Client: My target is a Phytophthora bZIP transcription factor, possibly just one domain of it: MALNVTDGNLRGVEALLENWRVFSLSFDNVHVELEHLHKAAEGSLIATTTTSVTISENTLQRLFPHLNSDGKGGVEGGEWSDLAKKLLGQCLVMRGSVRFDWDGTMERVVDMFSQLDMLSPMLRVLGSLEDVSFVFEKALISPDGRLNLHVEGGFRSNIRSR
My starting design is a 71-residue minibinder: MELSDEEVEKIEKLAKKLFRKLNKAKVDGSALPYFYFTILVQLINGFLEKKLTSEDIKKIEKSAKEFIKKN
Where does it sit?

Consultant: Binder helix 1 runs along the target strand from H31 to K39. Helix 2 covers a largely hydrophobic surface stretching from target W20 across V98 and F100 to W102. All structures and binding effects here are inferred by computation, not measured.

Client: What does L40R/L48K do? In helix 2, L40 rests on target F100, and L48 on target W102, E107 and R108.

Consultant: It is expected to reduce affinity greatly. No reliable bound arrangement emerges. Putting charges against aromatic rings is probably costly, though neither replacement can be singled out.

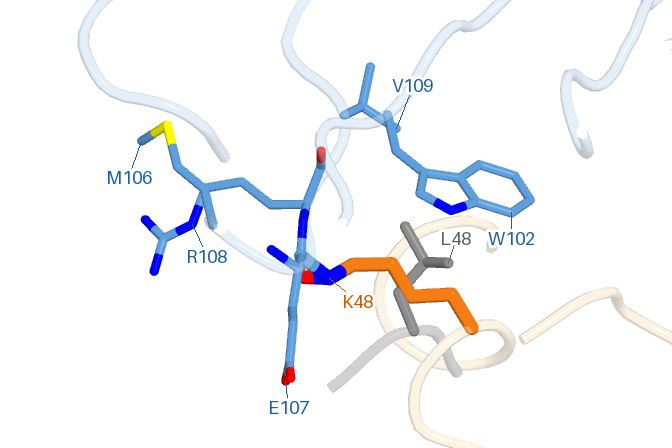
L48K near target W102, E107 and R108, with the old side chain gray, the new one orange and target residues blue. These views use one predicted model apiece and draw its polar contacts as dashes; some don't hold up in repeat predictions, and the text doesn't count them.

Client: And L3M/I11S? L3, in the opening loop, touches target W102 and hydrogen-bonds to K39 through its backbone; I11, in helix 1, meets target L37.

Consultant: This is a far poorer predicted binder than the start, and its placement is uncertain. Small, polar serine may leave target L37 uncovered, but methionine could contribute too.

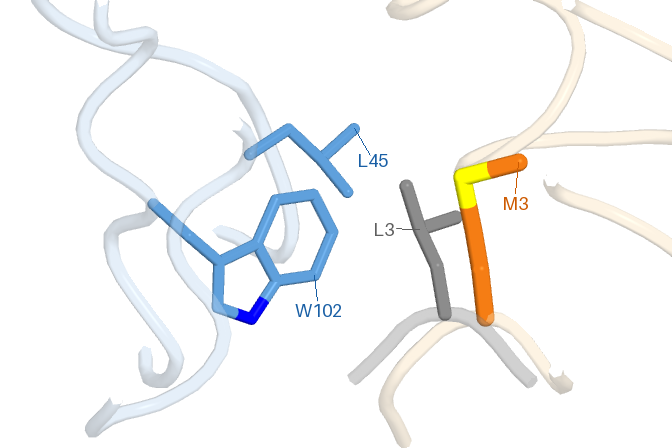
L3M beside target L45 and W102.

Client: What about L3I/P33F? Besides changing L3, it replaces a helix 2 proline lying against target W20, S24, V30 and V32.

Consultant: Predicted affinity is about the same, so the starting design stays. I3 keeps leucine's contacts, while F33 adds target F23 and T51 and a hydrogen bond from its backbone to S24. More contact brings no net benefit here.

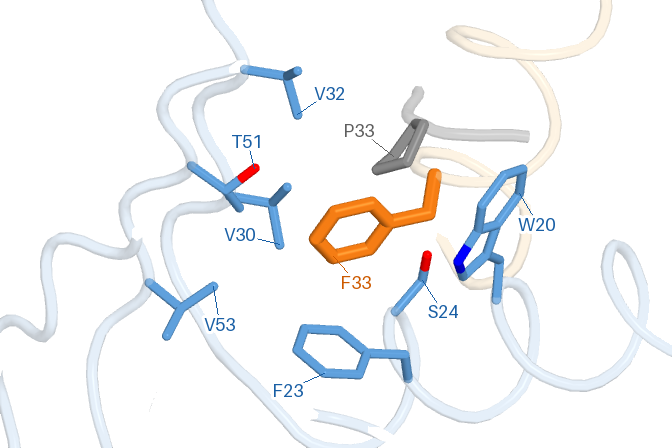
P33F among target W20, F23, S24, V30, V32 and T51.

Client: How does L3F/F37R fare? L3 borders target W102, and F37, in helix 2, sits among target W20, V32, T49 and V98.

Consultant: It is inferior by the score. F3 adds target L45. R37 forms a salt bridge with target D7 and a hydrogen bond with S114, but loses V32 and T49. Those polar bonds may not repay the cost of bringing a charge into a hydrophobic patch.

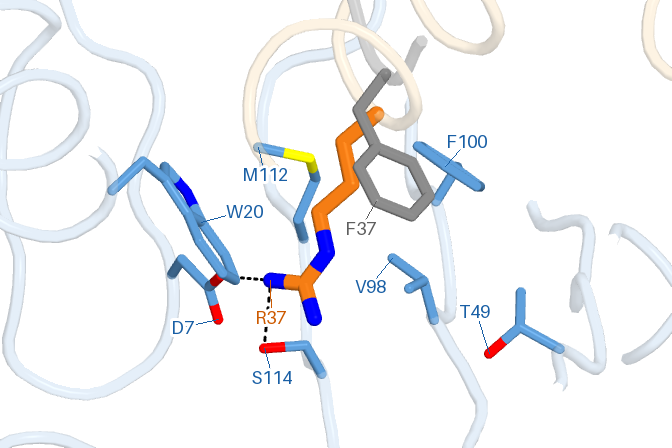
F37R with target D7, W20, V98 and S114.

Client: And S30E/N45M? Loop residue S30 only grazes target R21, S24 and L25. N45, in helix 2, touches target R108 and hydrogen-bonds to the V109 backbone.

Consultant: The pair is expected to reduce affinity. E30 engages target S24 and L25, and M45 still touches target R108 and V109. Methionine's side chain cannot supply asparagine's hydrogen bond, however, which may explain the decline.

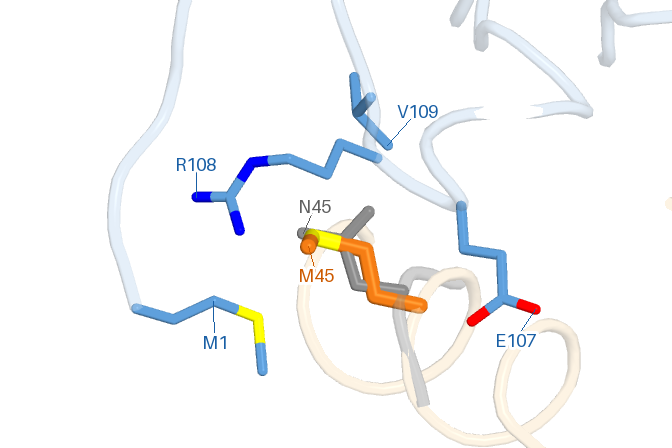
N45M near target E107, R108 and V109.

Client: What of E12V/L40M? E12, in helix 1, hydrogen-bonds to target H36 and the L37 backbone, while L40 covers target F100.

Consultant: That makes a poorer predicted binder. M40 reaches target L34 and L37 as well as F100, but V12 merely touches target L37. Losing glutamate's hydrogen bonds plausibly outweighs the extra packing.

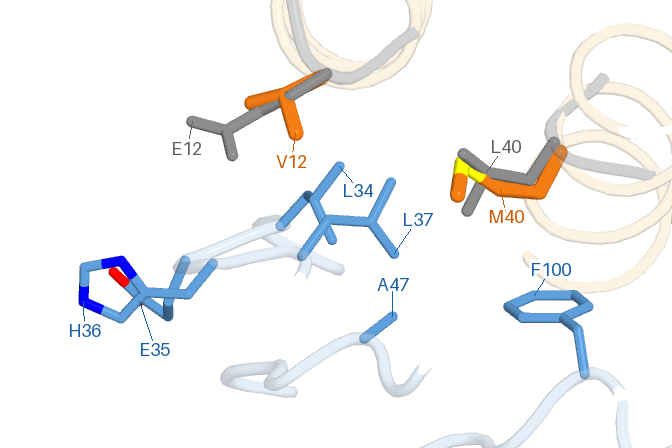
L40M and E12V with target L34, H36, L37 and F100.

Client: What happens with Y34P/E49Q, both in helix 2? Y34 lies against target L17, E18 and R21, and E49 forms a salt bridge with target R108.

Consultant: It is expected to enhance affinity and becomes the best design so far, so both replacements carry forward. P34 fits against target L17, W20 and R21, while Q49 trades the salt bridge for a hydrogen bond to the target E107 backbone. Proline is often comfortable in a helix's first turn; either that fit or the new bond could be responsible.

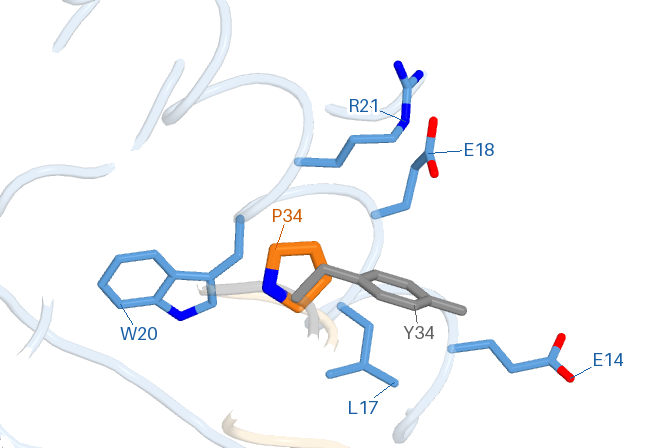
Y34P beside target L17, E18, W20 and R21.

Client: From there, what about M1L/I44V? Terminal M1 bonds through its backbone to target W102 and touches G104 and E107. I44, in helix 2, contacts target L45, F100, W102 and V109.

Consultant: It is level by the score and is not kept. L1 preserves methionine's contacts. The shorter V44 loses target L45 and F100, suggesting some tolerance for a smaller hydrophobic side chain.

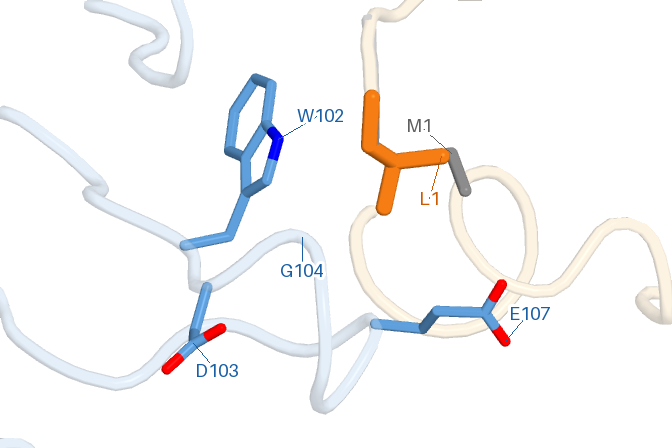
M1L near target W102, G104 and E107.

Client: And S30N/I44N? S30 now touches target S24 and L25, and I44 occupies that same hydrophobic cluster.

Consultant: Expected affinity is sharply reduced, with no dependable placement of the binder. Since valine is tolerated at 44, burying a polar amide is the likelier problem, although S30N is not excluded.

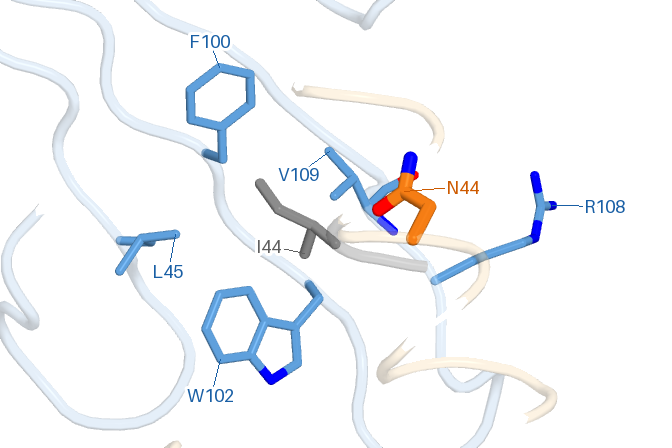
I44N, overlaid on the earlier design's pose, among target L45, F100, W102 and V109.

Client: How about L3V/F37Y? L3 still meets target K39 and W102, and F37 now touches target W20, T49, V98 and M112.

Consultant: By the score, it is inferior to the best design so far. V3 loses target W102, and Y37 loses target T49. Valine may be too short, or the added hydroxyl may suit this mostly nonpolar patch poorly.

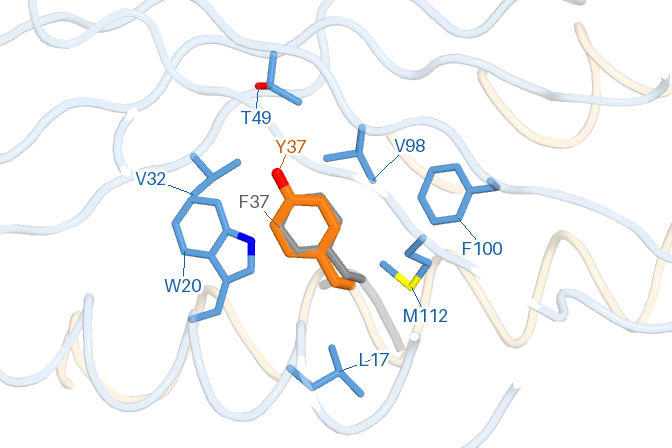
F37Y among target W20, T49, V98 and M112.

Client: What do the loop replacements E2L/G29R do? E2 sits against the similarly charged target E42 and hydrogen-bonds to the G43 backbone. G29 hardly reaches target S24 and V30.

Consultant: They leave predicted affinity essentially unchanged. L2 has no lasting contact, and R29 hydrogen-bonds to target H31. Relief of charge repulsion and the new bond may simply offset the contacts lost.

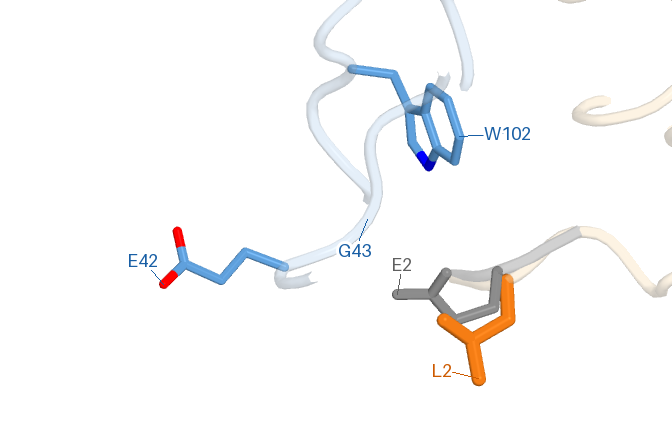
E2L near target E42 and G43.

Client: And L22I/P33L? L22, in helix 1, has no regular target partner; P33 touches target W20, S24 and V32.

Consultant: This is a better predicted binder, and both replacements enter the best design so far. I22 stays off the target. L33 meets target W20, F23 and V30, and its backbone bonds to S24, plausibly using the amide hydrogen that proline lacks. Phenylalanine makes similar contacts without a gain, so leucine's shape or the accompanying replacements may matter.

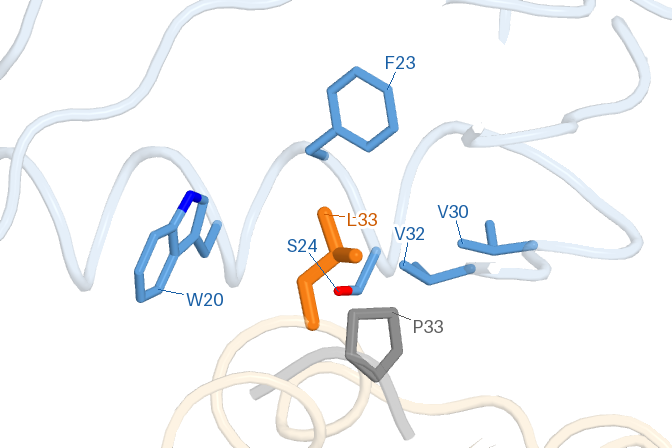
P33L among target W20, F23, S24 and V30.

Client: What about D5S/K16Y in helix 1? D5 forms a salt bridge with target K39; K16 touches target L34 and hydrogen-bonds to the E35 backbone.

Consultant: The design is far inferior by the score. The binder shifts, neither new residue holds a contact, and binder E12 loses target H36. Removing these polar links probably loosens the helix's alignment with the strand.

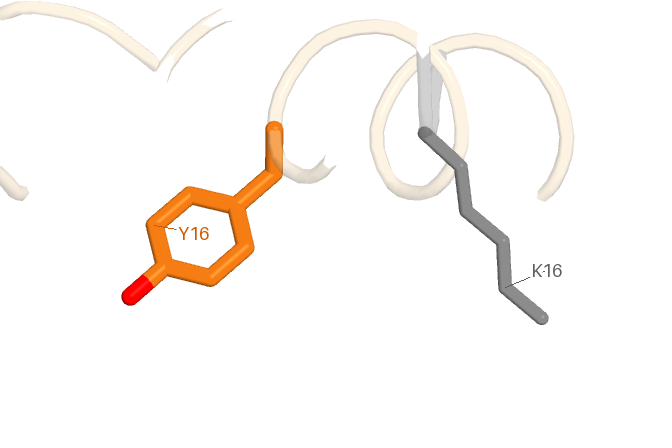
K16Y, with the old binder overlaid on the new pose and no target residue close enough to draw.

Client: And A15Y/K16F? A15 only brushes target L34, next to where K16 meets target L34 and E35.

Consultant: A large reduction in affinity is expected. Both rings touch target L34, but the bond to the E35 backbone disappears, binder F19 loses target L34, and binder E12 loses its bond to target H36. The rings may crowd a strand edge better served by hydrogen bonds.

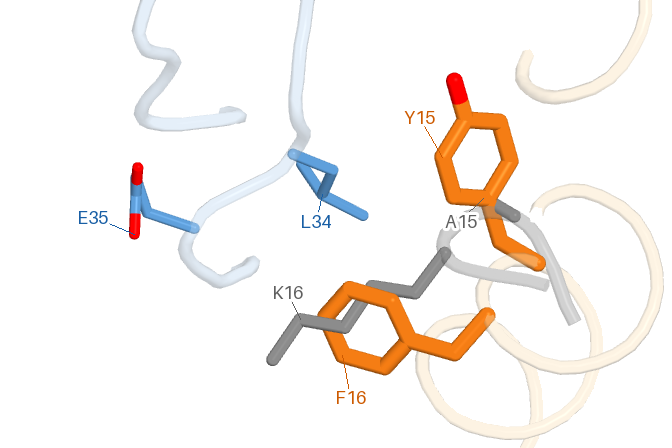
K16F and A15Y beside target L34 and E35.

Client: How does E2K/K16R compare? E2 now just skims target E42 and G43, while K16 has its bond to the target E35 backbone.

Consultant: It is a comparable predicted binder and is not adopted. K2 touches target E42, R16 hydrogen-bonds to the target L34 and E35 backbones, and binder R20 gains a salt bridge with target E33. Arginine seems to preserve lysine's role as a donor.

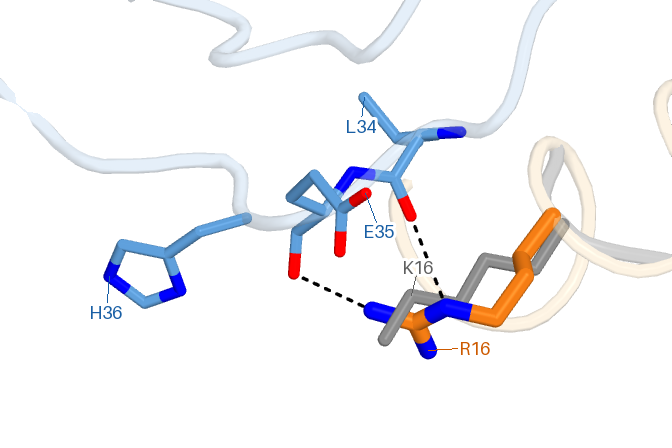
K16R near target L34, E35 and H36.

Client: What about K16Q/G29S? That is the same lysine facing target L34 and E35, plus the loop glycine at the fringe of target S24 and L25.

Consultant: Superior by the score, this becomes the best design so far. Q16 hydrogen-bonds to the target L34 and E35 backbones while still resting against L34; S29 scarcely meets target S24. An amide can both donate and accept hydrogen bonds, which probably suits an exposed strand edge, though serine could also help the loop.

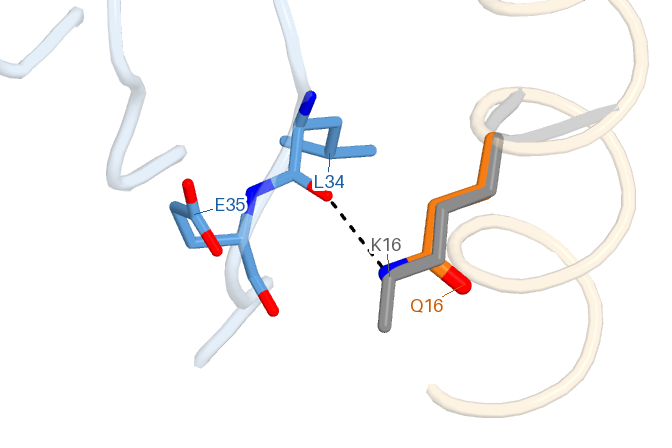
K16Q beside target L34 and E35.

Client: And S30E/Q42E? S30 now lies against target R21 and L25, while Q42, in helix 2, makes no persistent contact.

Consultant: Expected affinity hardly moves, so neither is kept. E30 adds a salt bridge with target R21, and binder E42 stays unengaged. A probably exposed charge pair may gain little over contact with water.

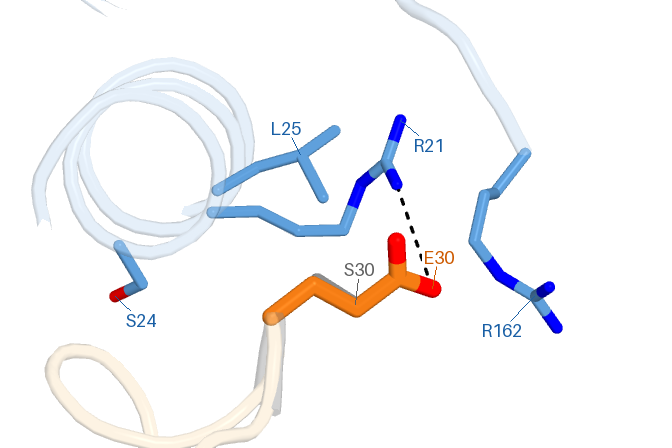
S30E near target R21, S24 and L25.

Client: What does I11Y/V41M do? I11 rests on target L37, and V41, in helix 2, on target F100 and V109.

Consultant: It gives a much poorer predicted binder. Y11 loses target L37, and M41 leaves target F100 while reaching V13 and M112. Binder M1 also loses its bond to target W102. The larger side chains may disturb a close fit.

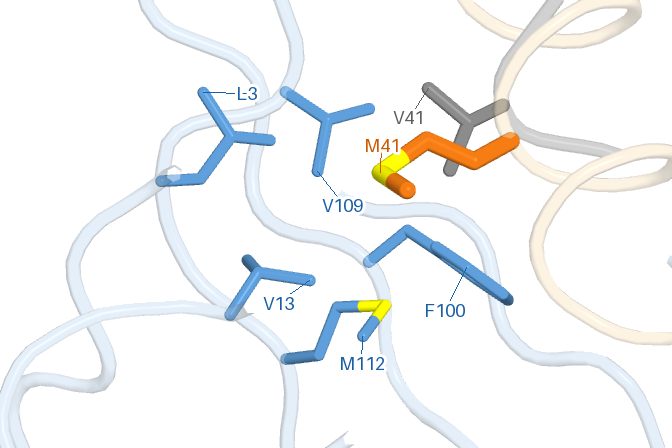
V41M among target V13, F100, V109 and M112.

Client: And M1S/Y36Q? M1 meets target W102, G104 and E107; Y36, in helix 2, touches target V32 and hydrogen-bonds to its backbone.

Consultant: By the score, it roughly matches the best design so far, which stays. S1 retains only target E107, and Q36 has little contact with target V32. Binder L33 and F37 pick up that valine, perhaps compensating.

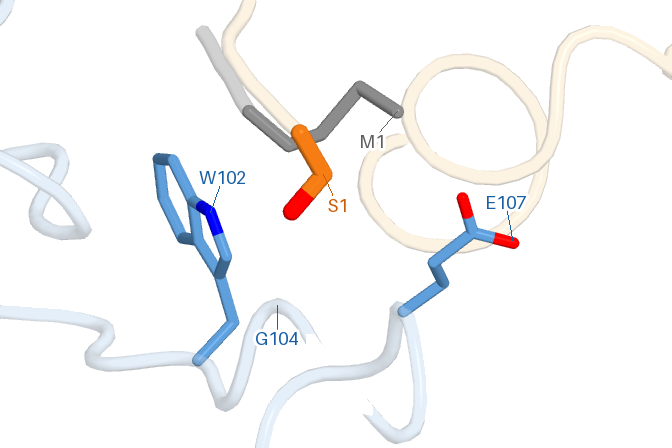
M1S near target W102, G104 and E107.

Client: Which design is best overall?

Consultant: The one carrying K16Q/L22I/G29S/P33L/Y34P/E49Q, a far better predicted binder than the start, with a confidently modelled interface: MELSDEEVEKIEKLAQKLFRKINKAKVDSSALLPFYFTILVQLINGFLQKKLTSEDIKKIEKSAKEFIKKN

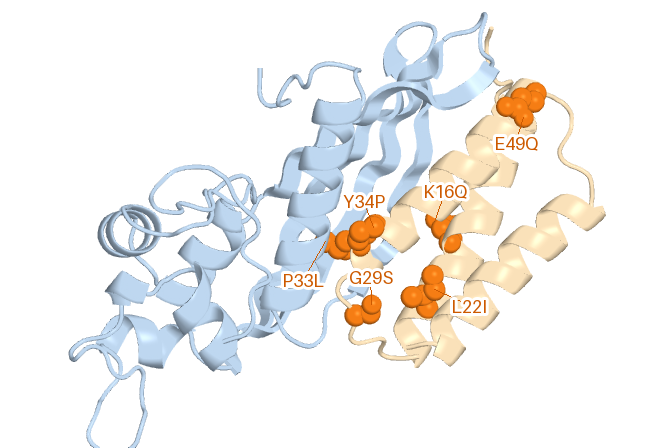
The final complex, with the target pale blue, the binder pale orange and side chains that differ from the start as orange spheres.

Client: So what does this target want from a binder?

Consultant: The replacements come in pairs, so individual preferences remain inferences. The predictions favor a hydrophobic face on helix 2: binder F37 against target W20 and V98, and binder L40, V41, I44 and L48 over target F100, W102 and V109. At the helix's start, they favor binder L33 and P34 around target W20.

Around that core, they favor polar side chains that hydrogen-bond to the target's backbone: binder E12 to target L37, Q16 to target L34 and E35, N45 to target V109, and Q49 to target E107. They also support keeping binder I11 on target L37, L3 on target W102, and D5 paired with target K39. Binder positions 1, 2 and 36 appear more forgiving.

They disfavor charged or polar groups in the hydrophobic face, aromatic rings at binder position 16, serine or tyrosine at 11, and giving up the hydrogen bonds at 12, 16 or 45 for extra packing.